# A nanobody interface on an Actinosynnema ANTAR domain-containing protein

## The starting design

The starting design is a 118-residue nanobody (VHH) modelled against an ANTAR domain-containing protein from Actinosynnema. The target sequence may represent one domain of that protein.

Target: MSSDQQHPTTDEQALRQELAEAQATLRQLRSAMPTNRLIGVATGIIAERLRVTPERALDTLVRASQNDNRKLRDVAMDVVNEHRGLTTLDG

Starting nanobody: QVQLVESGGGLVQAGGSLRLSCVVSGSVFRSASYGWYRQAPGKQRELVAAILLSGILYYVDSVKGRFTISKDNAKKTVYLQMNSLKPEDTADYFCNLWTSGPYPLDVWGQGTQVTVSS

The predicted pose of the binder on its target:
Amino acid sequence: MSSDQQHPTTDEQALRQELAEAQATLRQLRSAMPTNRLIGVATGIIAERLRVTPERALDTLVRASQNDNRKLRDVAMDVVNEHRGLTTLDG
Amino acid sequence: QVQLVESGGGLVQAGGSLRLSCVVSGSVFRSASYGWYRQAPGKQRELVAAILLSGILYYVDSVKGRFTISKDNAKKTVYLQMNSLKPEDTADYFCNLWTSGPYPLDVWGQGTQVTVSS
């Protein structure tokens, strides 16, 4: 039974389930966040990744919202969720 | 392992166009964000354009309306279309790939030189 106890697929499934549950909880918490705070988090992510000022990062979000005719909150949520989503896509 | 190979640089007269290509090896292409950076002699490297995984686009003010970043998922290639080139655009251009999460990637190509003559 040693191979069954150490079977990578079974251990991997358990870890994936725990990750999925944690990420669902984080999505619930983020969806309850006030819009201004969510936009600030997304602005910070963009500013850090692009090495631009927070003002330029916010402008980038606002322009994306305007160009796509989408609410700024929804664009910001995509940024925050995609930051997490890359870790859950397990390639 | 992930590698980036830039091409498409060269010598061009002012007003001309070039298209830079960045071919991405590895399985991360669709899960990453990309940027084109440039560095002129004696200057700090600056972000020129970026395309985030979310589809958000960034351009530095000096290239807006002249440069376009895009990608082709089938060819695993990121492009920088550069139109109406100016001598001030002369620089080494670098492709950068990054991902988020607990094991983030931050990968750079070796660069391709663009020289714009007056």

Residues are numbered sequentially along each chain, without an antibody numbering scheme. All structures and outcomes described here are computational predictions, not measurements.

The nanobody sits on a mostly helical surface. In CDR2, L52 rests on target I46 and L50, I56 on target A64 and V75, and Y58 on target L50 and V52, while L53 and S54 meet target E82. In CDR3, W98 lies against target R49 and L50, and S100 against target H83. From the framework, L47 touches target L50, D61 forms a salt bridge with target R56, and K64 sits near the like charges of target R56 and R63.

Each mutant is built from, and compared with, the current lead, which is initially the starting design.

## CDR2 and the nonpolar patch

The L52F mutant leaves predicted binding essentially unchanged and is not retained. Phenylalanine covers the same target residues as leucine, I46 and L50, and binder D106 gains a salt bridge with target R49. Neither brings a net advantage here.

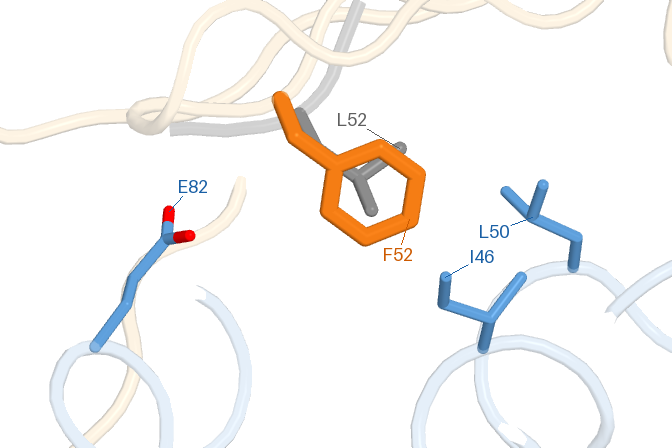
Binder L52F near target I46, L50 and E82, with the old side chain gray, the new one orange and target residues blue. Here and below, any dashes link polar atoms that lie close in one sampled model; the discussion ignores those that don't recur across predictions.

Combining Y34F, L52F, S54A and L57I raises predicted affinity, and this mutant becomes the current lead. Binder F52 now reaches target R49 as well as I46 and L50. Binder A54 keeps the backbone hydrogen bond to target E82, which needs no serine hydroxyl, and adds contact with target D78. Binder position 34 has no persistent contact, and 57 only grazes target T60. The D106 salt bridge appears again. No single mutation can be credited, and L52F alone was neutral.

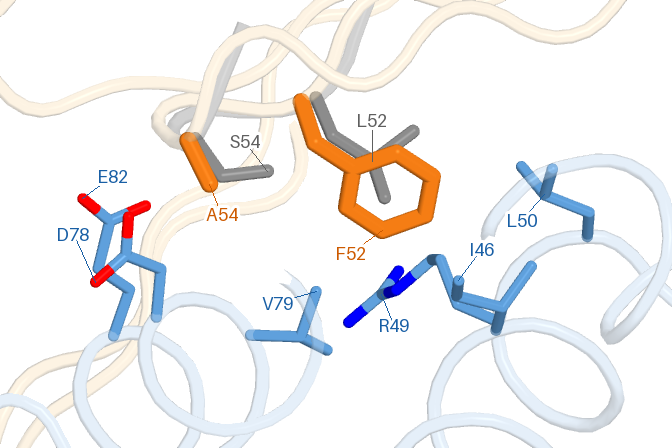
Binder L52F and S54A with target I46, R49, L50, D78, V79 and E82.

I56V is predicted to bind better and is carried forward. Isoleucine touches target T60, A64, V75 and V79, whereas valine, one carbon smaller, keeps only T60 and A64. The contacts do not explain the gain, though a compact residue may let the loop settle more comfortably.

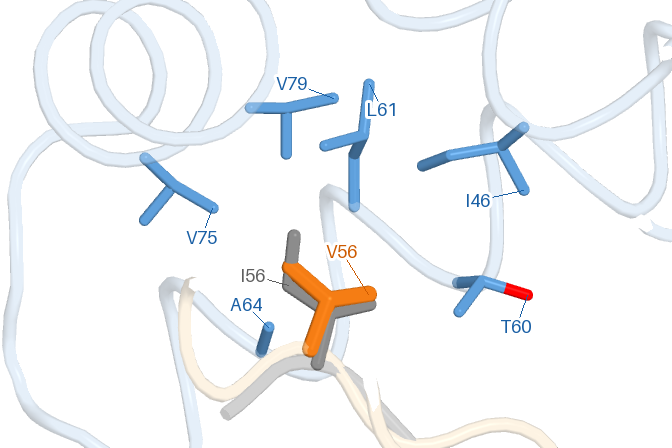
Binder I56V with target I46, T60, L61, A64, V75 and V79.

The reversion F52L scores below the current lead. Where the ring lies on target I46, R49 and L50, leucine merely brushes I46 and E82. Binder W98 regains target L50, but the salt bridge from binder D106 to target R49 disappears. Since the two residues were comparable in the starting design, the ring's value appears to depend on its surroundings.

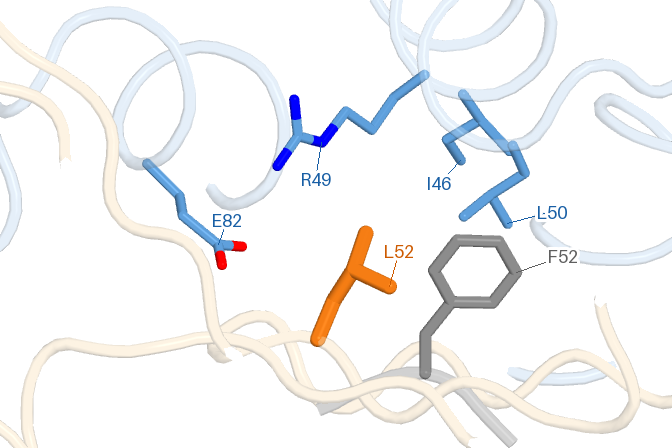
Binder F52L with target I46, R49, L50 and E82.

With S31I, F52I, S100D and D106Y together, predicted binding is greatly reduced, and no reliable pose emerges. In the current lead, these four binder positions touch target L89, the I46/R49/L50 cluster, H83 and R49, respectively. Removing both an aromatic ring and a salt bridge could be costly, but the effects cannot be separated.

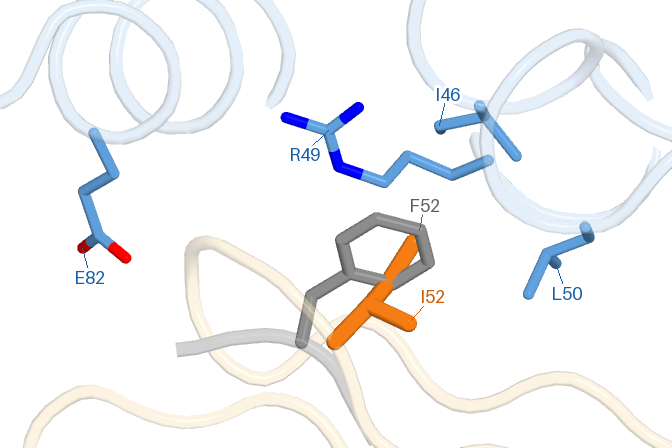
Binder F52I with target I46, R49, L50 and E82.

Predicted affinity is lower for F52Y. Tyrosine keeps target I46 and L50 but exchanges R49 for E82, and binder V56 loses target A64. The added hydroxyl may be awkward in this largely nonpolar site, shifting the ring and its loop.

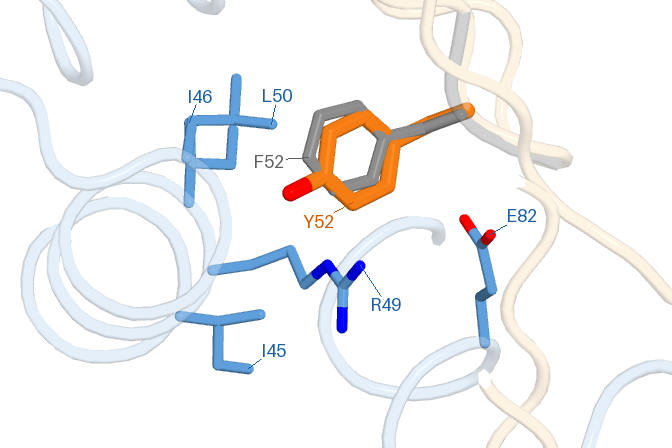
Binder F52Y with target I45, I46, R49, L50 and E82.

## CDR3 and the flanking contacts

The T99I/Y103N mutant scores above the current lead and replaces it. Neither CDR3 position contacts the target consistently, before or after mutation. However, binder G101 gains a backbone-to-backbone hydrogen bond with target H83, suggesting that one or both mutations act through the shape of the loop.

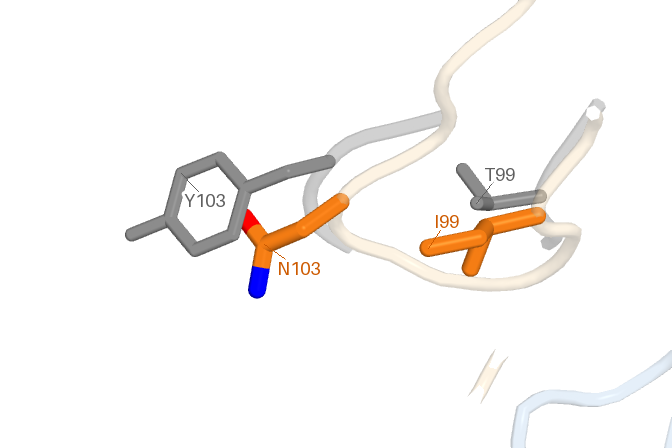
Binder T99I and Y103N, with no target residue close enough to be drawn.

N96H with D106P is predicted to bind far worse. Binder N96 hydrogen-bonds to target R49 and binder D106 pairs with its charge, but neither replacement holds a contact. Binder S100 and G101 also lose target H83. Stripping the arginine of two partners is a plausible cause, as is distortion of CDR3 by proline.

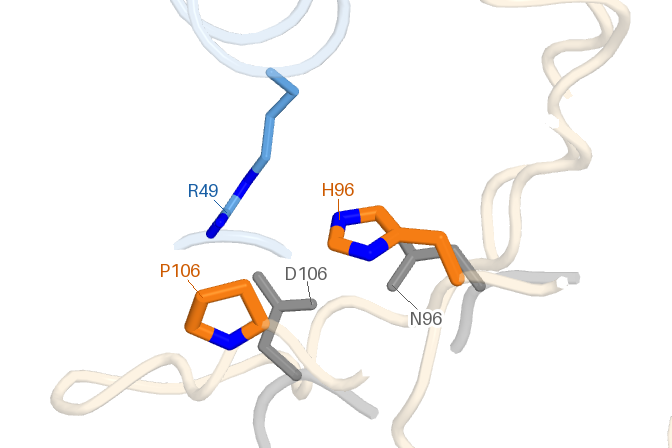
Binder N96H and D106P with target R49.

Predicted affinity falls sharply for S33T/Y58I, which cannot be placed on the target with confidence. In the current lead, binder S33 in CDR1 hydrogen-bonds to target E82, and binder Y58 spreads over target L50, V52 and T60. Both replacements branch close to the backbone and may fit poorly, but either could be responsible.

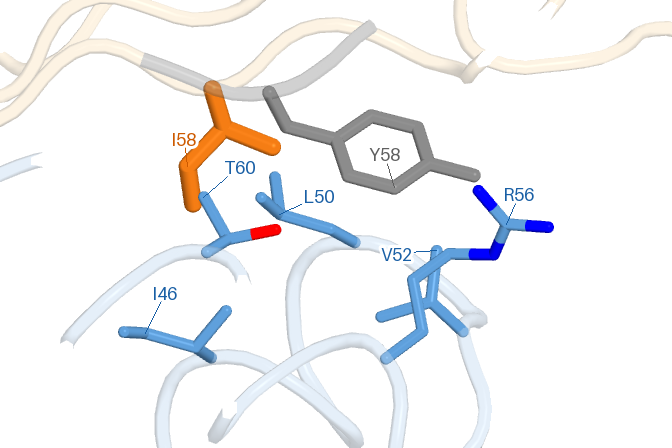
Binder Y58I with target I46, L50, V52, R56 and T60.

S100E reduces predicted binding. Glutamate preserves serine's contact with target H83, adds a hydrogen bond to it, and forms a salt bridge with target R49. These gains leave the result unexplained. One possibility is that stripping water from a carboxylate near target E82 costs more than the new bonds return.

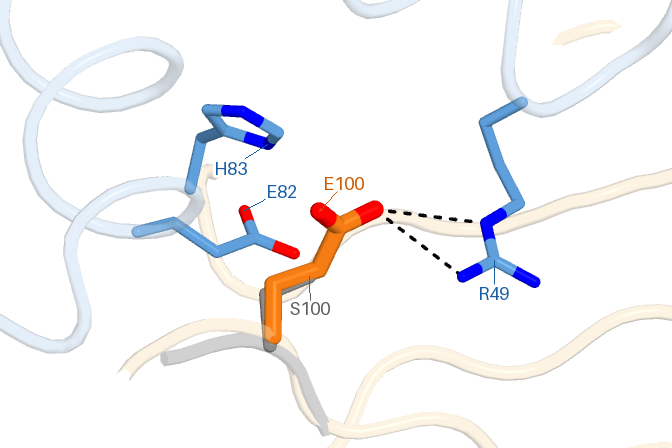
Binder S100E with target R49, E82 and H83.

## The CDR2 face

The double reversion F52L/V56I scores far below the current lead. Binder L52 only skims target I46 and L50, although I56 adds target V75. Binder S33 and L53 lose their hydrogen bonds to target E82, and binder A50 loses target L50. Each residue was separately the less favored choice in earlier comparisons, and together they seem to unseat neighboring contacts.

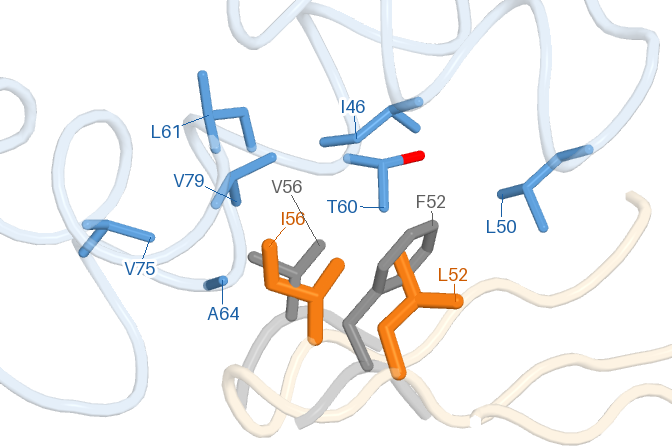
Binder F52L and V56I with target I46, L50, T60, L61, A64, V75 and V79.

For V56R, predicted affinity is much lower, and the complex has no dependable pose. Valine nestles against target T60 and A64 in a mostly nonpolar recess. A long, charged arginine probably finds neither room nor adequate solvation there.

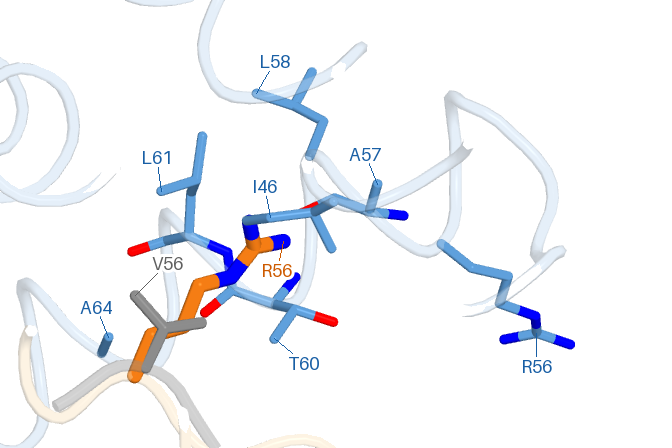
Binder V56R laid onto the earlier design's pose, with target I46, R56, A57, L58, T60, L61 and A64.

Y58R is also predicted to bind far worse, with its placement uncertain. It removes the ring that covers target L50, V52 and T60. Arginine is likely a poor substitute on that surface, and it brings positive charge toward a region already holding target R56 and R63.

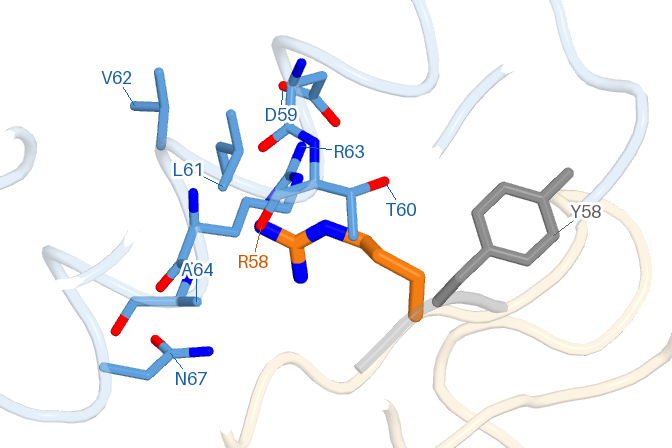
Binder Y58R laid onto the earlier design's pose, with target D59, T60, L61, V62, R63, A64 and N67.

A mutant carrying F52L, A54T, V56I and I57L shows a large drop in predicted binding. Binder L52 retains only target I46, I56 trades target T60 for V75, and position 57 remains marginal. Binder T54 lacks alanine's backbone hydrogen bonds to target R70 and E82, and binder S33 and L53 again lose their bonds to E82. F52L/V56I produced a large drop without the other two mutations, so threonine cannot be singled out.

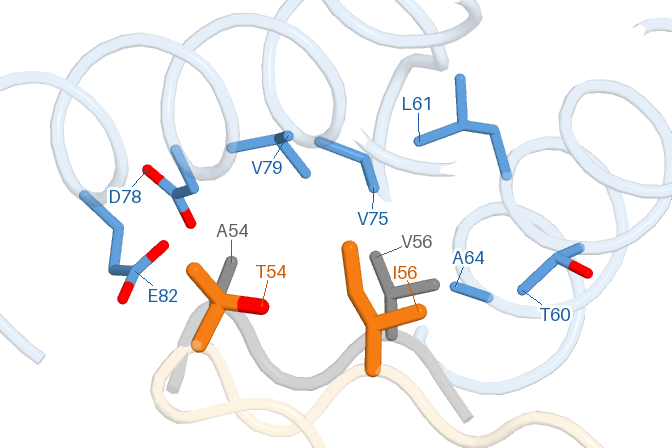
Binder A54T and V56I with target T60, L61, A64, V75, D78, V79 and E82.

## CDR3 beside target H83

G101N scores about level with the current lead and is not adopted. Glycine bonds backbone to backbone with target H83. Asparagine also hydrogen-bonds to that backbone and touches target R84, while binder S100 gains a hydrogen bond to H83. This edge seems to tolerate a polar side chain without rewarding it.

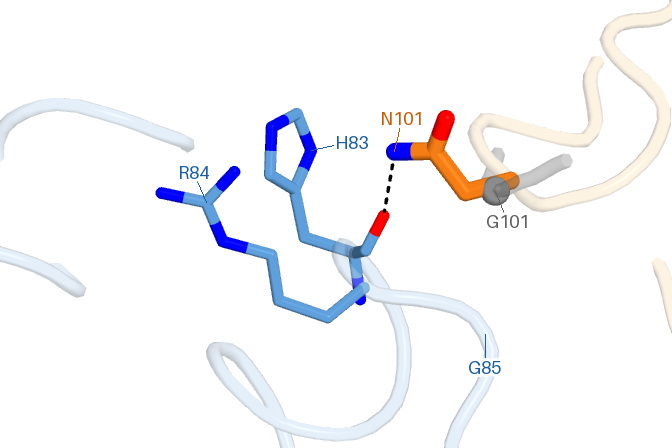
Binder G101N with target H83, R84 and G85.

## The helix-facing side of CDR2

Predicted binding is severely reduced by V56T, and no well-defined pose is obtained. Threonine is nearly the same size as valine but has a hydroxyl in place of one methyl. This points to polarity as the problem beside target T60 and A64, where a buried hydroxyl may lack a partner.

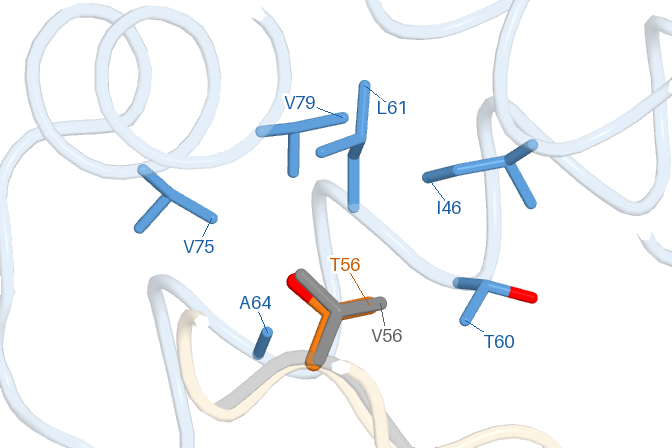
Binder V56T laid onto the earlier design's pose, with target I46, T60, L61, A64, V75 and V79.

V56P improves predicted binding and becomes the current lead. Proline keeps target T60 and A64 and adds I46, V75 and V79, although binder F52 loses a contact with target E82. Isoleucine reached most of these residues too, so reach alone is an unlikely explanation. The compact, nonpolar ring may fill the recess without crowding while also stiffening the loop.

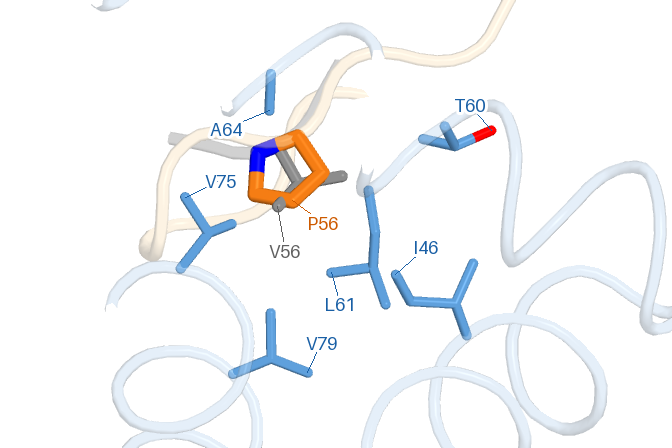
Binder V56P with target I46, T60, L61, A64, V75 and V79.

Y58L has lower predicted affinity than the current lead. Leucine keeps tyrosine's contacts with target L50 and V52 and adds R56 and T60, so the contacts alone do not account for the decline. A flat aromatic side chain may cover this surface better, consistent with the arginine and isoleucine mutants.

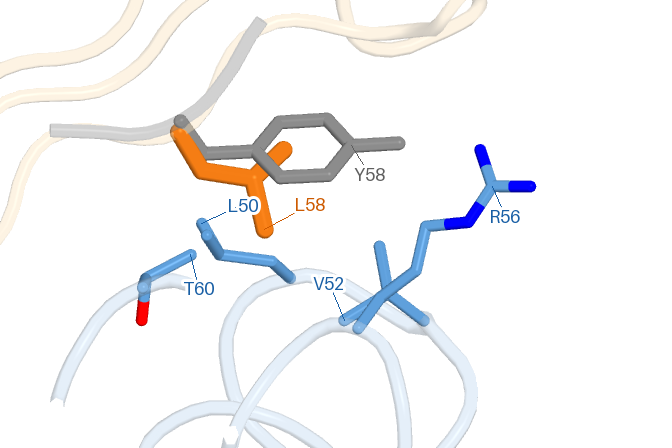
Binder Y58L with target L50, V52, R56 and T60.

## The whole interface

The best design overall is the lead obtained with V56P. It carries Y34F, L52F, S54A, I56P, L57I, T99I and Y103N relative to the start, and is predicted to bind far better, with a confidently modelled interface.

Final nanobody: QVQLVESGGGLVQAGGSLRLSCVVSGSVFRSASFGWYRQAPGKQRELVAAIFLAGPIYYVDSVKGRFTISKDNAKKTVYLQMNSLKPEDTADYFCNLWISGPNPLDVWGQGTQVTVSS

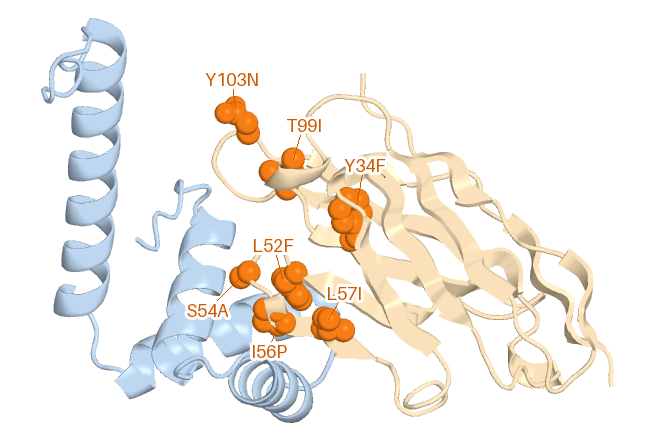
The final complex, with the target pale blue, the binder pale orange and side chains that differ from the start as orange spheres.

The predictions favor a nonpolar CDR2 core. Binder position 56 suits a compact, nonpolar residue against target I46, T60, A64, V75 and V79, with proline ahead of valine and valine ahead of isoleucine. Once the surrounding mutations are present, binder position 52 prefers phenylalanine over target I46, R49 and L50. Tyrosine is the best residue tried at binder position 58, over target L50 and V52.

Around this core, the favored designs keep polar partners for three target residues. E82 bonds to binder S33 and the backbone at 53 and 54, R49 pairs with binder N96 and D106, and H83 meets binder S100 and the backbone of G101. Several of these roles are inferred only from combined mutations.

The predictions argue against polar or charged side chains at binder position 56, leucine or tyrosine in place of F52, loss of the ring at 58, and glutamate at 100. On this target, additional contacts alone are a poor guide to predicted affinity, and the shape and polarity of each side chain appear to matter more.